# Fitting a nanobody to a PTS EIIA surface

A binder at this site has to cover exposed hydrocarbon while accommodating the charged groups beside it. The target, a PTS EIIA type-4 domain-containing protein from Solobacterium, presents helices bearing both nonpolar and charged side chains, flanked by an acidic loop and a glycine-rich one.

Target sequence (possibly one domain of the protein): MIPILIATHGGLAKAYFETAELLAGSITDVYTIGLYHEDSVDEFANSIEKIITDNEHLLIFVDILGGSPCISVAKNIKKGLDCECIVGINLPLFLEALTSRGSLQSARQLKEIILEFKDESILDLKKL

Starting nanobody: DVQLVESGGGLVQAGGSLRLSCAASGFTSGFYLMYWGRQAPGKGREWVSGIEDVAGGTAYASSVKGRFTISRDNAKNTLYLQMNNLKPEDTALYYCVKDWLDLDSDDDDIEFEEYWGQGTQVTVSS

Predicted structure:
Amino acid sequence: MIPILIATHGGLAKAYFETAELLAGSITDVYTIGLYHEDSVDEFANSIEKIITDNEHLLIFVDILGGSPCISVAKNIKKGLDCECIVGINLPLFLEALTSRGSLQSARQLKEIILEFKDESILDLKKL
Amino acid sequence: DVQLVESGGGLVQAGGSLRLSCAASGFTSGFYLMYWGRQAPGKGREWVSGIEDVAGGTAYASSVKGRFTISRDNAKNTLYLQMNNLKPEDTALYYCVKDWLDLDSDDDDIEFEEYWGQGTQVTVSS
Repeated sequence: MIPILIATHGGLAKAYFETAELLAGSITDVYTIGLYHEDSVDEFANSIEKIITDNEHLLIFVDILGGSPCISVAKNIKKGLDCECIVGINLPLFLEALTSRGSLQSARQLKEIILEFKDESILDLKKL
Repeated sequence: DVQLVESGGGLVQAGGSLRLSCAASGFTSGFYLMYWGRQAPGKGREWVSGIEDVAGGTAYASSVKGRFTISRDNAKNTLYLQMNNLKPEDTALYYCVKDWLDLDSDDDDIEFEEYWGQGTQVTVSS
């Protein structure tokens, strides 16, 4: 099972996890971490590092390009740690990752599937 | 040439104030996270306060919250730390760090770099 980490500002990561459990039932091999006002960004990056090293083939979602979660993951990738990262998350993308990960061998394969799906995940209702 | 230069440290009595500056040069594009850290004699490094490029989000260690204020002047490319109600336990070498994600590079690679200033000494006497 390809593990997934959601790393965001505040409670957003936990909310994605809880909502996915509401919709799909019990979920394993999903981690969440949120950065709050009192948190050290160094410790946040170190927590992400531990999750990457403990989990082969980790796929990471972060909330905002250039935000602290994004930069913390980039720091770990620069160190040579093996993970894949998608900048941006929505509920359809996260649910697609959960349903697709069981038949795949690597986080790279899963990332490529999610990125191909992204244009179907946010639509103009008036153009359907 | 990328450079971070701190200033504004010194000797101050408990209850006093100082304003630290970190002048950054040589950065052209991308996203950054900047923070102040400190290291007291014989102690490990402690993260103090940070500010991120996106939306200007700020964060503080609980030991300094309410007493210290981080800010930036993007026109001067300068990070500030206003330190009020200083205590002897705030005595440390204060340094700035910039984590920089450069998007102006070739397509397929992340260009992340971390830069450290030399530090400025703050000494708070009782």

Residues are numbered sequentially along each chain, without an antibody numbering scheme. Every structure, gain, loss and tie below is a computational estimate, and none was measured. A script chose the replacements, and each variant was built on and compared with the best design so far, the incumbent.

## 1. Ile110Val

Following Ile110Val, the nanobody was predicted to bind about as tightly as the starting design. In CDR3, isoleucine had rested against the target's Ala74 and Ile77, and valine reached both. The extra carbon seemed dispensable, but removing it offered no advantage, so Ile110 stayed.

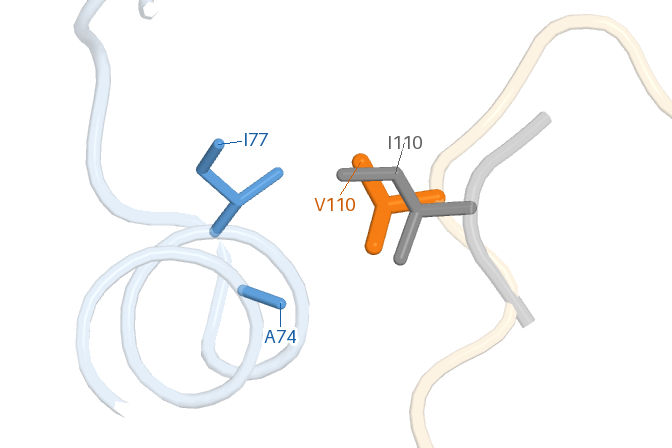
Ile110Val beside the target's Ala74 and Ile77, with the old side chain gray, the new one orange and target residues blue. In every panel, a dashed line is a polar contact in that particular model; the text counts only contacts that most of the models share.

## 2. Leu33Val

With Leu33Val, predicted binding improved. The CDR1 leucine had met the target's Val41 and Ile71, and valine kept both while adding Ser68. Shorter and branched closer to the backbone, it may have fitted this mostly nonpolar spot more snugly. This variant became the incumbent.

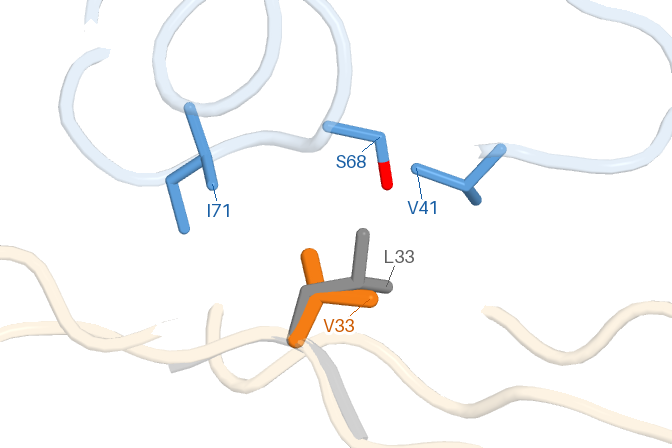
Leu33Val with the target's Val41, Ser68 and Ile71.

## 3. Phe112Ala

The computed outcome for Phe112Ala was a loss. The CDR3 ring had spanned the target's Ile71, Ala74, Lys75 and Lys78, whereas alanine reached only Ala74 and Lys75. The binder's Val33 also lost Ile71.

Lysine's long hydrocarbon stem makes a good surface for a ring, and a methyl group probably left too much of it uncovered. New contacts, including a salt bridge from the binder's Glu111 to the target's Lys78, did not compensate. Phe112 was retained.

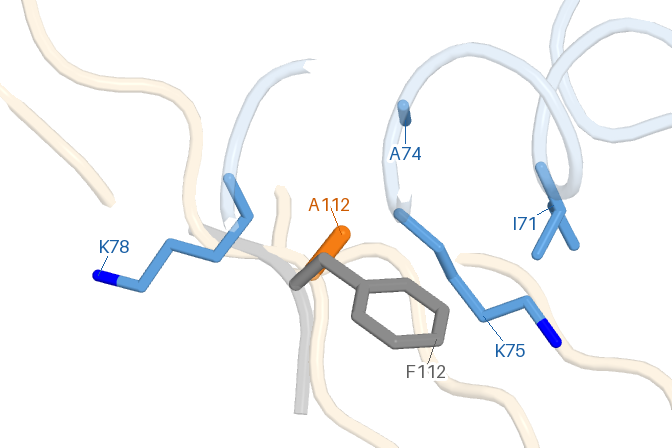
Phe112Ala with the target's Ile71, Ala74, Lys75 and Lys78.

## 4. Val33Ala

The Val33Ala variant was predicted to bind less strongly than the incumbent. Alanine gave up the target's Val41 and Ser68 and only grazed Ile71. In CDR3, Phe112 lost the target's Ile71 and Ala74, and Glu113 lost its salt bridge to Lys78. Underfilling this spot apparently loosened the neighboring interface too, and valine stayed.

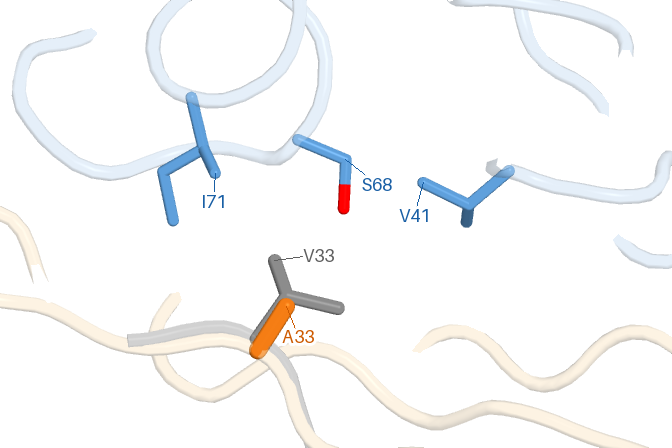
Val33Ala with the target's Val41, Ser68 and Ile71.

## 5. Leu101Asp

With Leu101Asp in place, predicted binding was far weaker. The CDR3 leucine had only brushed the target's Cys70, Ile71 and Ala74, yet the variant had no reliable docked arrangement. A carboxylate may be costly to strip of water beside such nonpolar residues. The incumbent stood.

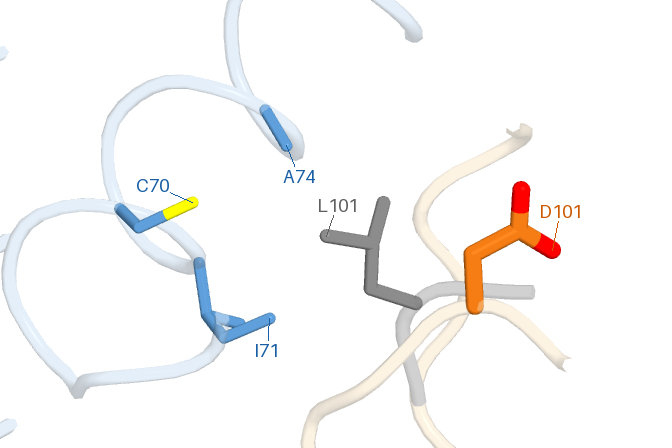
Leu101Asp near the target's Cys70, Ile71 and Ala74.

## 6. Val33Ile, Val54Lys and Phe112Leu

Together, Val33Ile, Val54Lys and Phe112Leu brought a large predicted impairment. Ile33 kept only Ile71 of valine's target partners. In CDR2, Val54 had lain against the target's Gly66 and Gly67, but lysine found no lasting contact. Leu112 held the target's Ile71 and Lys75 while releasing Ala74 and Lys78, and the binder's Glu113 lost its salt bridge.

Each replacement shed contacts, so none could be blamed alone, and all were discarded.

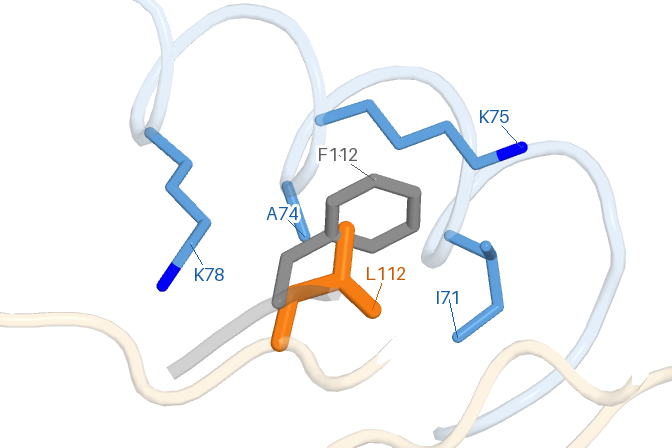
Phe112Leu with the target's Ile71, Ala74, Lys75 and Lys78.

## 7. Leu101Tyr

Following Leu101Tyr, the nanobody was expected to bind far less tightly. Leucine's light touch on the target's Cys70, Ile71 and Ala74 again gave way to a complex that could not be modelled confidently. Since both a small acid and a large aromatic fared badly, this position probably needed a moderately sized aliphatic side chain, perhaps partly to shape CDR3. Leu101 remained.

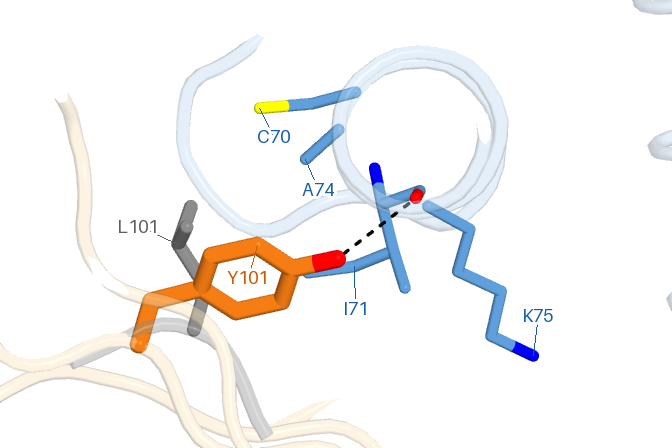
Leu101Tyr near the target's Cys70, Ile71, Ala74 and Lys75.

## 8. Thr58Ser

With Thr58Ser, predicted binding held steady. Both side chains made only glancing contact with the target's His37, so the methyl group of this CDR2 threonine seemed to contribute little. The incumbent kept Thr58.

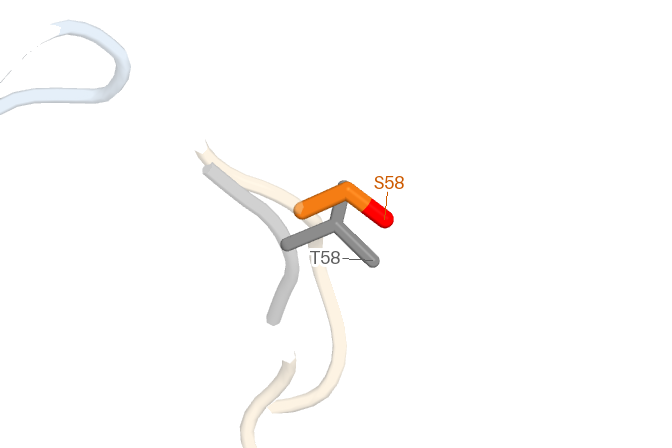
Thr58Ser, with no target residue close enough to be drawn.

## 9. Phe31Asp

The computed outcome for Phe31Asp was a large loss. The CDR1 phenylalanine had covered the target's Leu65 and Gly66, and with aspartate no dependable binding position emerged. That stretch of loop has no positive side chain to pair with an acid, which may explain the penalty. The replacement was dropped.

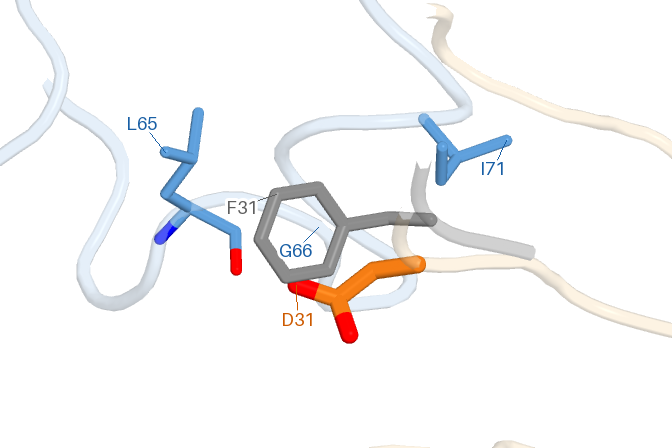
Phe31Asp near the target's Leu65, Gly66 and Ile71.

## 10. Ala59Gly

The Ala59Gly variant was predicted to bind more strongly. The contacts did not explain why: the CDR2 alanine had pressed against the target's His37, glycine hardly touched it, and the binder's Phe112 lost the target's Ile71. Extra backbone freedom beside the His37 loop was one possibility. This variant became the incumbent.

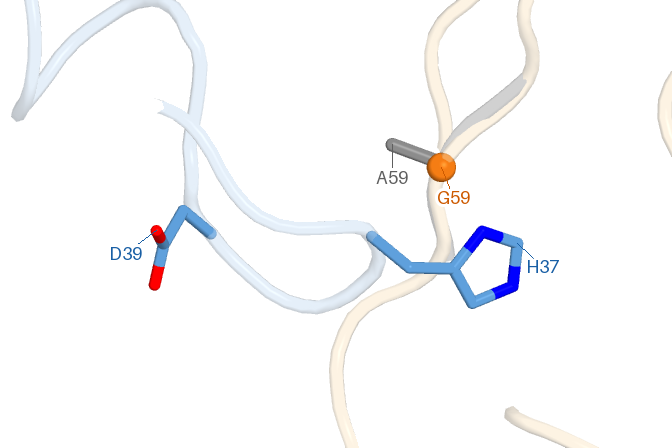
Ala59Gly beside the target's His37 and Asp39.

## 11. Ile110Val

With Ile110Val in place on the new incumbent, predicted binding was again about the same. Valine preserved the contacts with the target's Ala74 and Ile77. The binder's Val54 picked up the target's Ile64 and Phe112 regained Ile71, but these additions brought no clear benefit. Ile110 stayed.

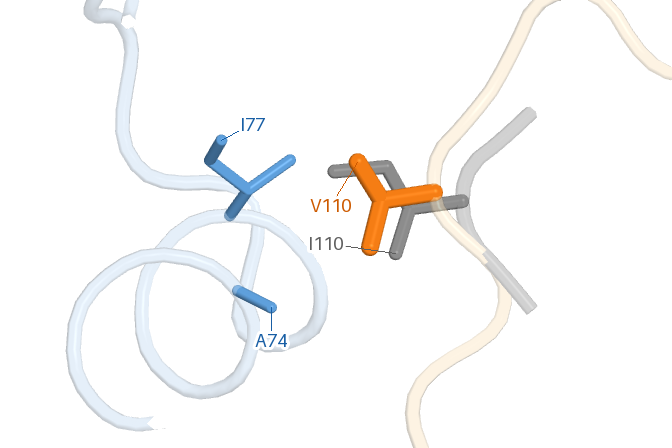
Ile110Val with the target's Ala74 and Ile77.

## 12. Phe31Val

Phe31Val was a probable wash in the predictions. Valine kept the target's Gly66 but lost Leu65, which the binder's Leu103 now covered, while Leu101 settled against the target's Ile71. Set beside the aspartate result, this suggested that nonpolar character mattered more at position 31 than a ring did. The incumbent was unchanged.

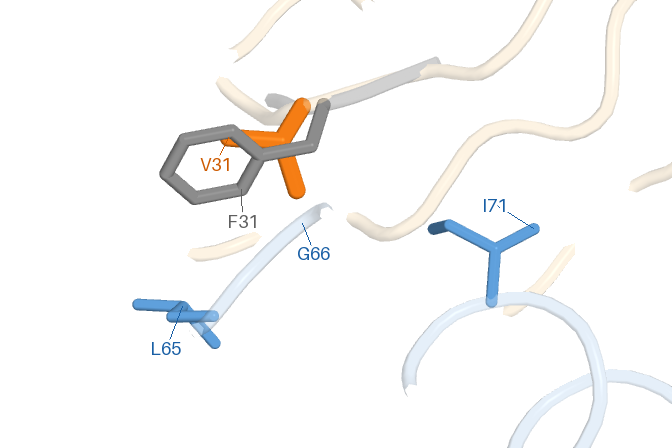
Phe31Val near the target's Leu65, Gly66 and Ile71.

## 13. Tyr35Ala, Thr58Asn and Glu113Tyr

Following Tyr35Ala, Thr58Asn and Glu113Tyr, the nanobody was predicted to bind far less tightly. In the incumbent, Tyr35 of CDR1 had skimmed the target's Asp42, the Thr58 backbone had hydrogen-bonded to His37, and Glu113 had paired with Lys78. The variant could not be placed on the target with confidence. Losing a ring and a charge pair could both have mattered, but the effects were inseparable, and none of the replacements was kept.

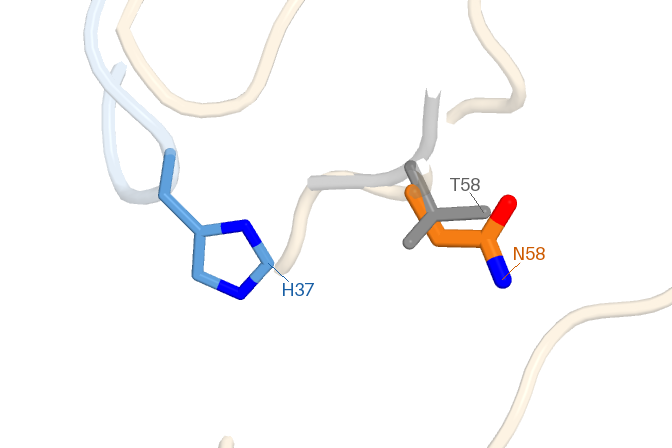
Thr58Asn beside the target's His37, with the variant laid onto the earlier design's pose.

## 14. Phe31Val, Ala55Gly and Asp99Tyr

With Phe31Val, Ala55Gly and Asp99Tyr, predicted binding improved. Val31 again kept only the target's Gly66, and position 55 in CDR2 had no stable contact before or after. In CDR3, Asp99 had barely reached the target's Ile71 and Lys75. Tyrosine lay against Val41, Asp42, Ile71 and Lys75, and hydrogen-bonded to both charged residues.

The binder's Tyr35 also closed onto the target's Val41 and Asp42, and framework Trp47 reached Glu38, although Glu114 lost its salt bridge to Lys75. Tyrosine's ring and hydroxyl seemed well suited to this mixed surface, and Phe31Val alone had been neutral. Still, the gain could not be divided among the replacements, and all three entered the new incumbent.

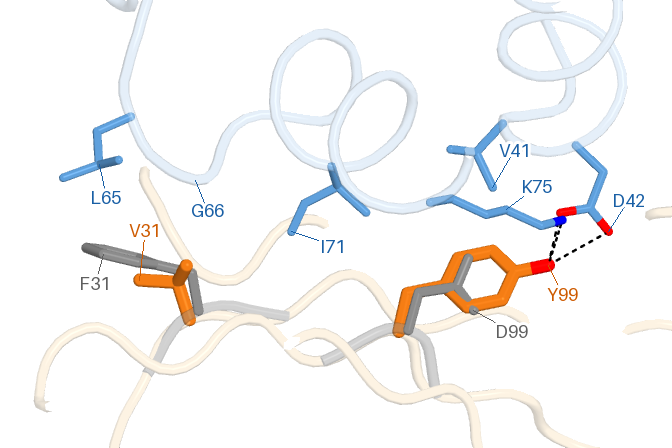
Asp99Tyr and Phe31Val with the target's Val41, Asp42, Leu65, Gly66, Ile71 and Lys75.

## 15. Tyr35Ser

The computed outcome for Tyr35Ser was a loss. Tyrosine had covered the target's Val41 and Asp42 and hydrogen-bonded to the latter, while serine's hydroxyl was apparently too close to the backbone to reach. The binder's Tyr99 also let go of the target's Lys75. Glu114 in CDR3 recovered that lysine but came near the like-charged Asp42 of the target. Tyr35 was retained.

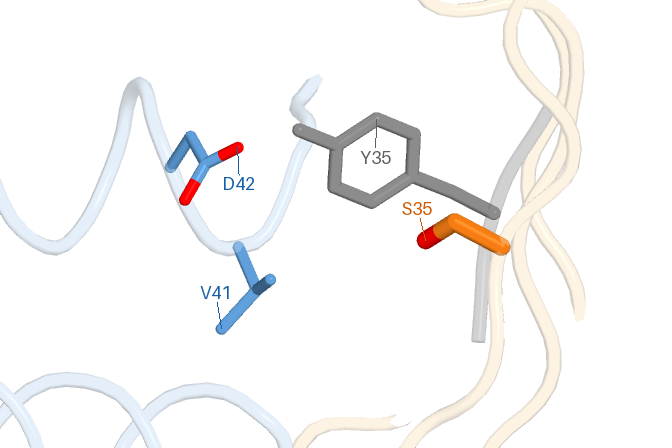
Tyr35Ser with the target's Val41 and Asp42.

## 16. Tyr99Gln

The Tyr99Gln variant was predicted to bind less strongly. Glutamine kept only the target's Ile71, losing the packing and hydrogen bonds at Asp42 and Lys75 along with the Val41 contact. The binder's Glu114 again paired with Lys75 while approaching Asp42. This single replacement supported a role for Tyr99 in the preceding gain, since neither aspartate nor glutamine matched its coverage. Tyrosine stayed.

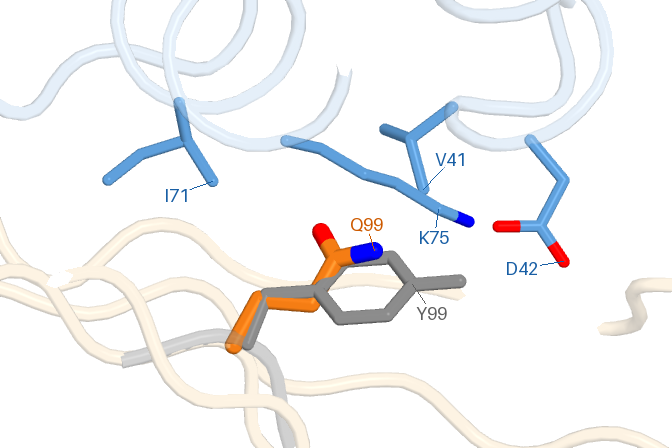
Tyr99Gln with the target's Val41, Asp42, Ile71 and Lys75.

## 17. Val33Ser

With Val33Ser in place, predicted binding was far weaker. Serine touched the target's Ile71 but lost Val41 and Ser68. The binder's Tyr99 also lost Val41, Leu101 lost Ile71, and Trp47 lost Glu38. Like alanine, serine probably left the spot underfilled, and it added a hydroxyl among nonpolar groups. Val33 remained.

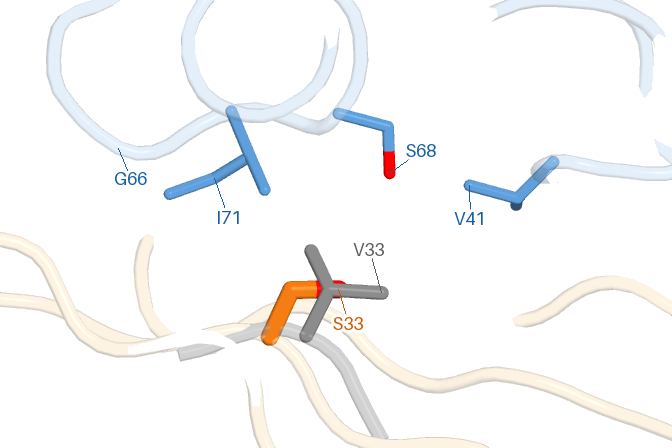
Val33Ser with the target's Val41, Gly66, Ser68 and Ile71.

## 18. Tyr32Met

Tyr32Met was a probable impairment in the predictions. The CDR1 tyrosine had only grazed the target's Gly66, and methionine made no consistent contact. The binder's Glu52 lost its packing against the target's Gly67 and Ser68, so the ring may have helped indirectly by supporting CDR2. The incumbent stood.

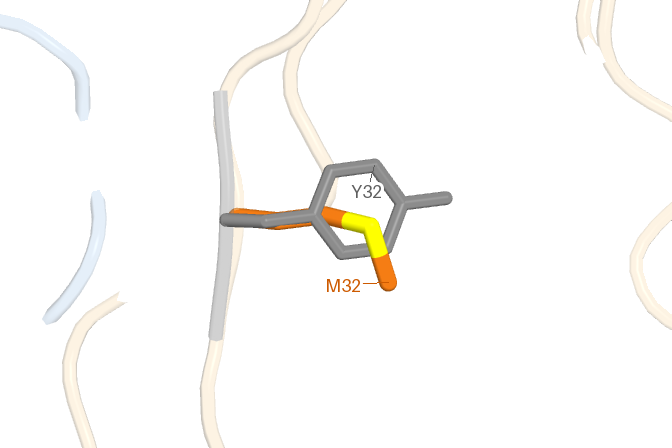
Tyr32Met, with no target residue close enough to be drawn.

## The resulting design

Variant 14 was the overall best, carrying Phe31Val, Leu33Val, Ala55Gly, Ala59Gly and Asp99Tyr. It was predicted to bind far better than the starting nanobody, with a confidently modelled interface.

Final sequence: DVQLVESGGGLVQAGGSLRLSCAASGFTSGVYVMYWGRQAPGKGREWVSGIEDVGGGTGYASSVKGRFTISRDNAKNTLYLQMNNLKPEDTALYYCVKYWLDLDSDDDDIEFEEYWGQGTQVTVSS

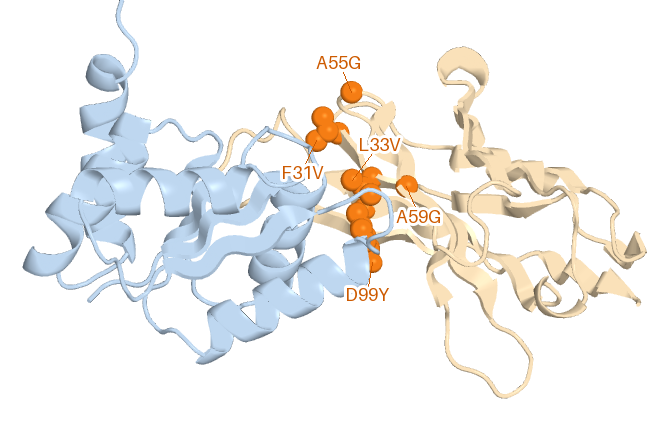
The whole final complex, with the target pale blue, the binder pale orange and side chains that differ from the start as orange spheres.

## What this target wants

The predictions favored a close nonpolar fit around the target's Val41 and Ile71, with valine at binder position 33 and leucine at 101. They favored tyrosines at 35 and 99, whose rings covered hydrocarbon while their hydrogen bonds engaged the target's Asp42 and, for Tyr99, Lys75. Phenylalanine at 112 suited the lysine stems along that helix.

Glycine was preferred at binder position 59 and tyrosine at 32, for less certain reasons. Position 31 accepted phenylalanine or valine, 110 isoleucine or valine, and 58 threonine or serine. The final model also held Trp47 against the target's acidic loop, Glu52 hydrogen-bonded to His9 and Ser68, the Thr58 and Tyr60 backbones bonded to His37, and Glu113 paired with Lys78, though none of these interactions was tested alone.

The predictions argued against aspartate at binder positions 31 and 101, tyrosine at 101, anything smaller than valine at 33, and trading the rings at 35, 99 or 112 for small or flexible side chains.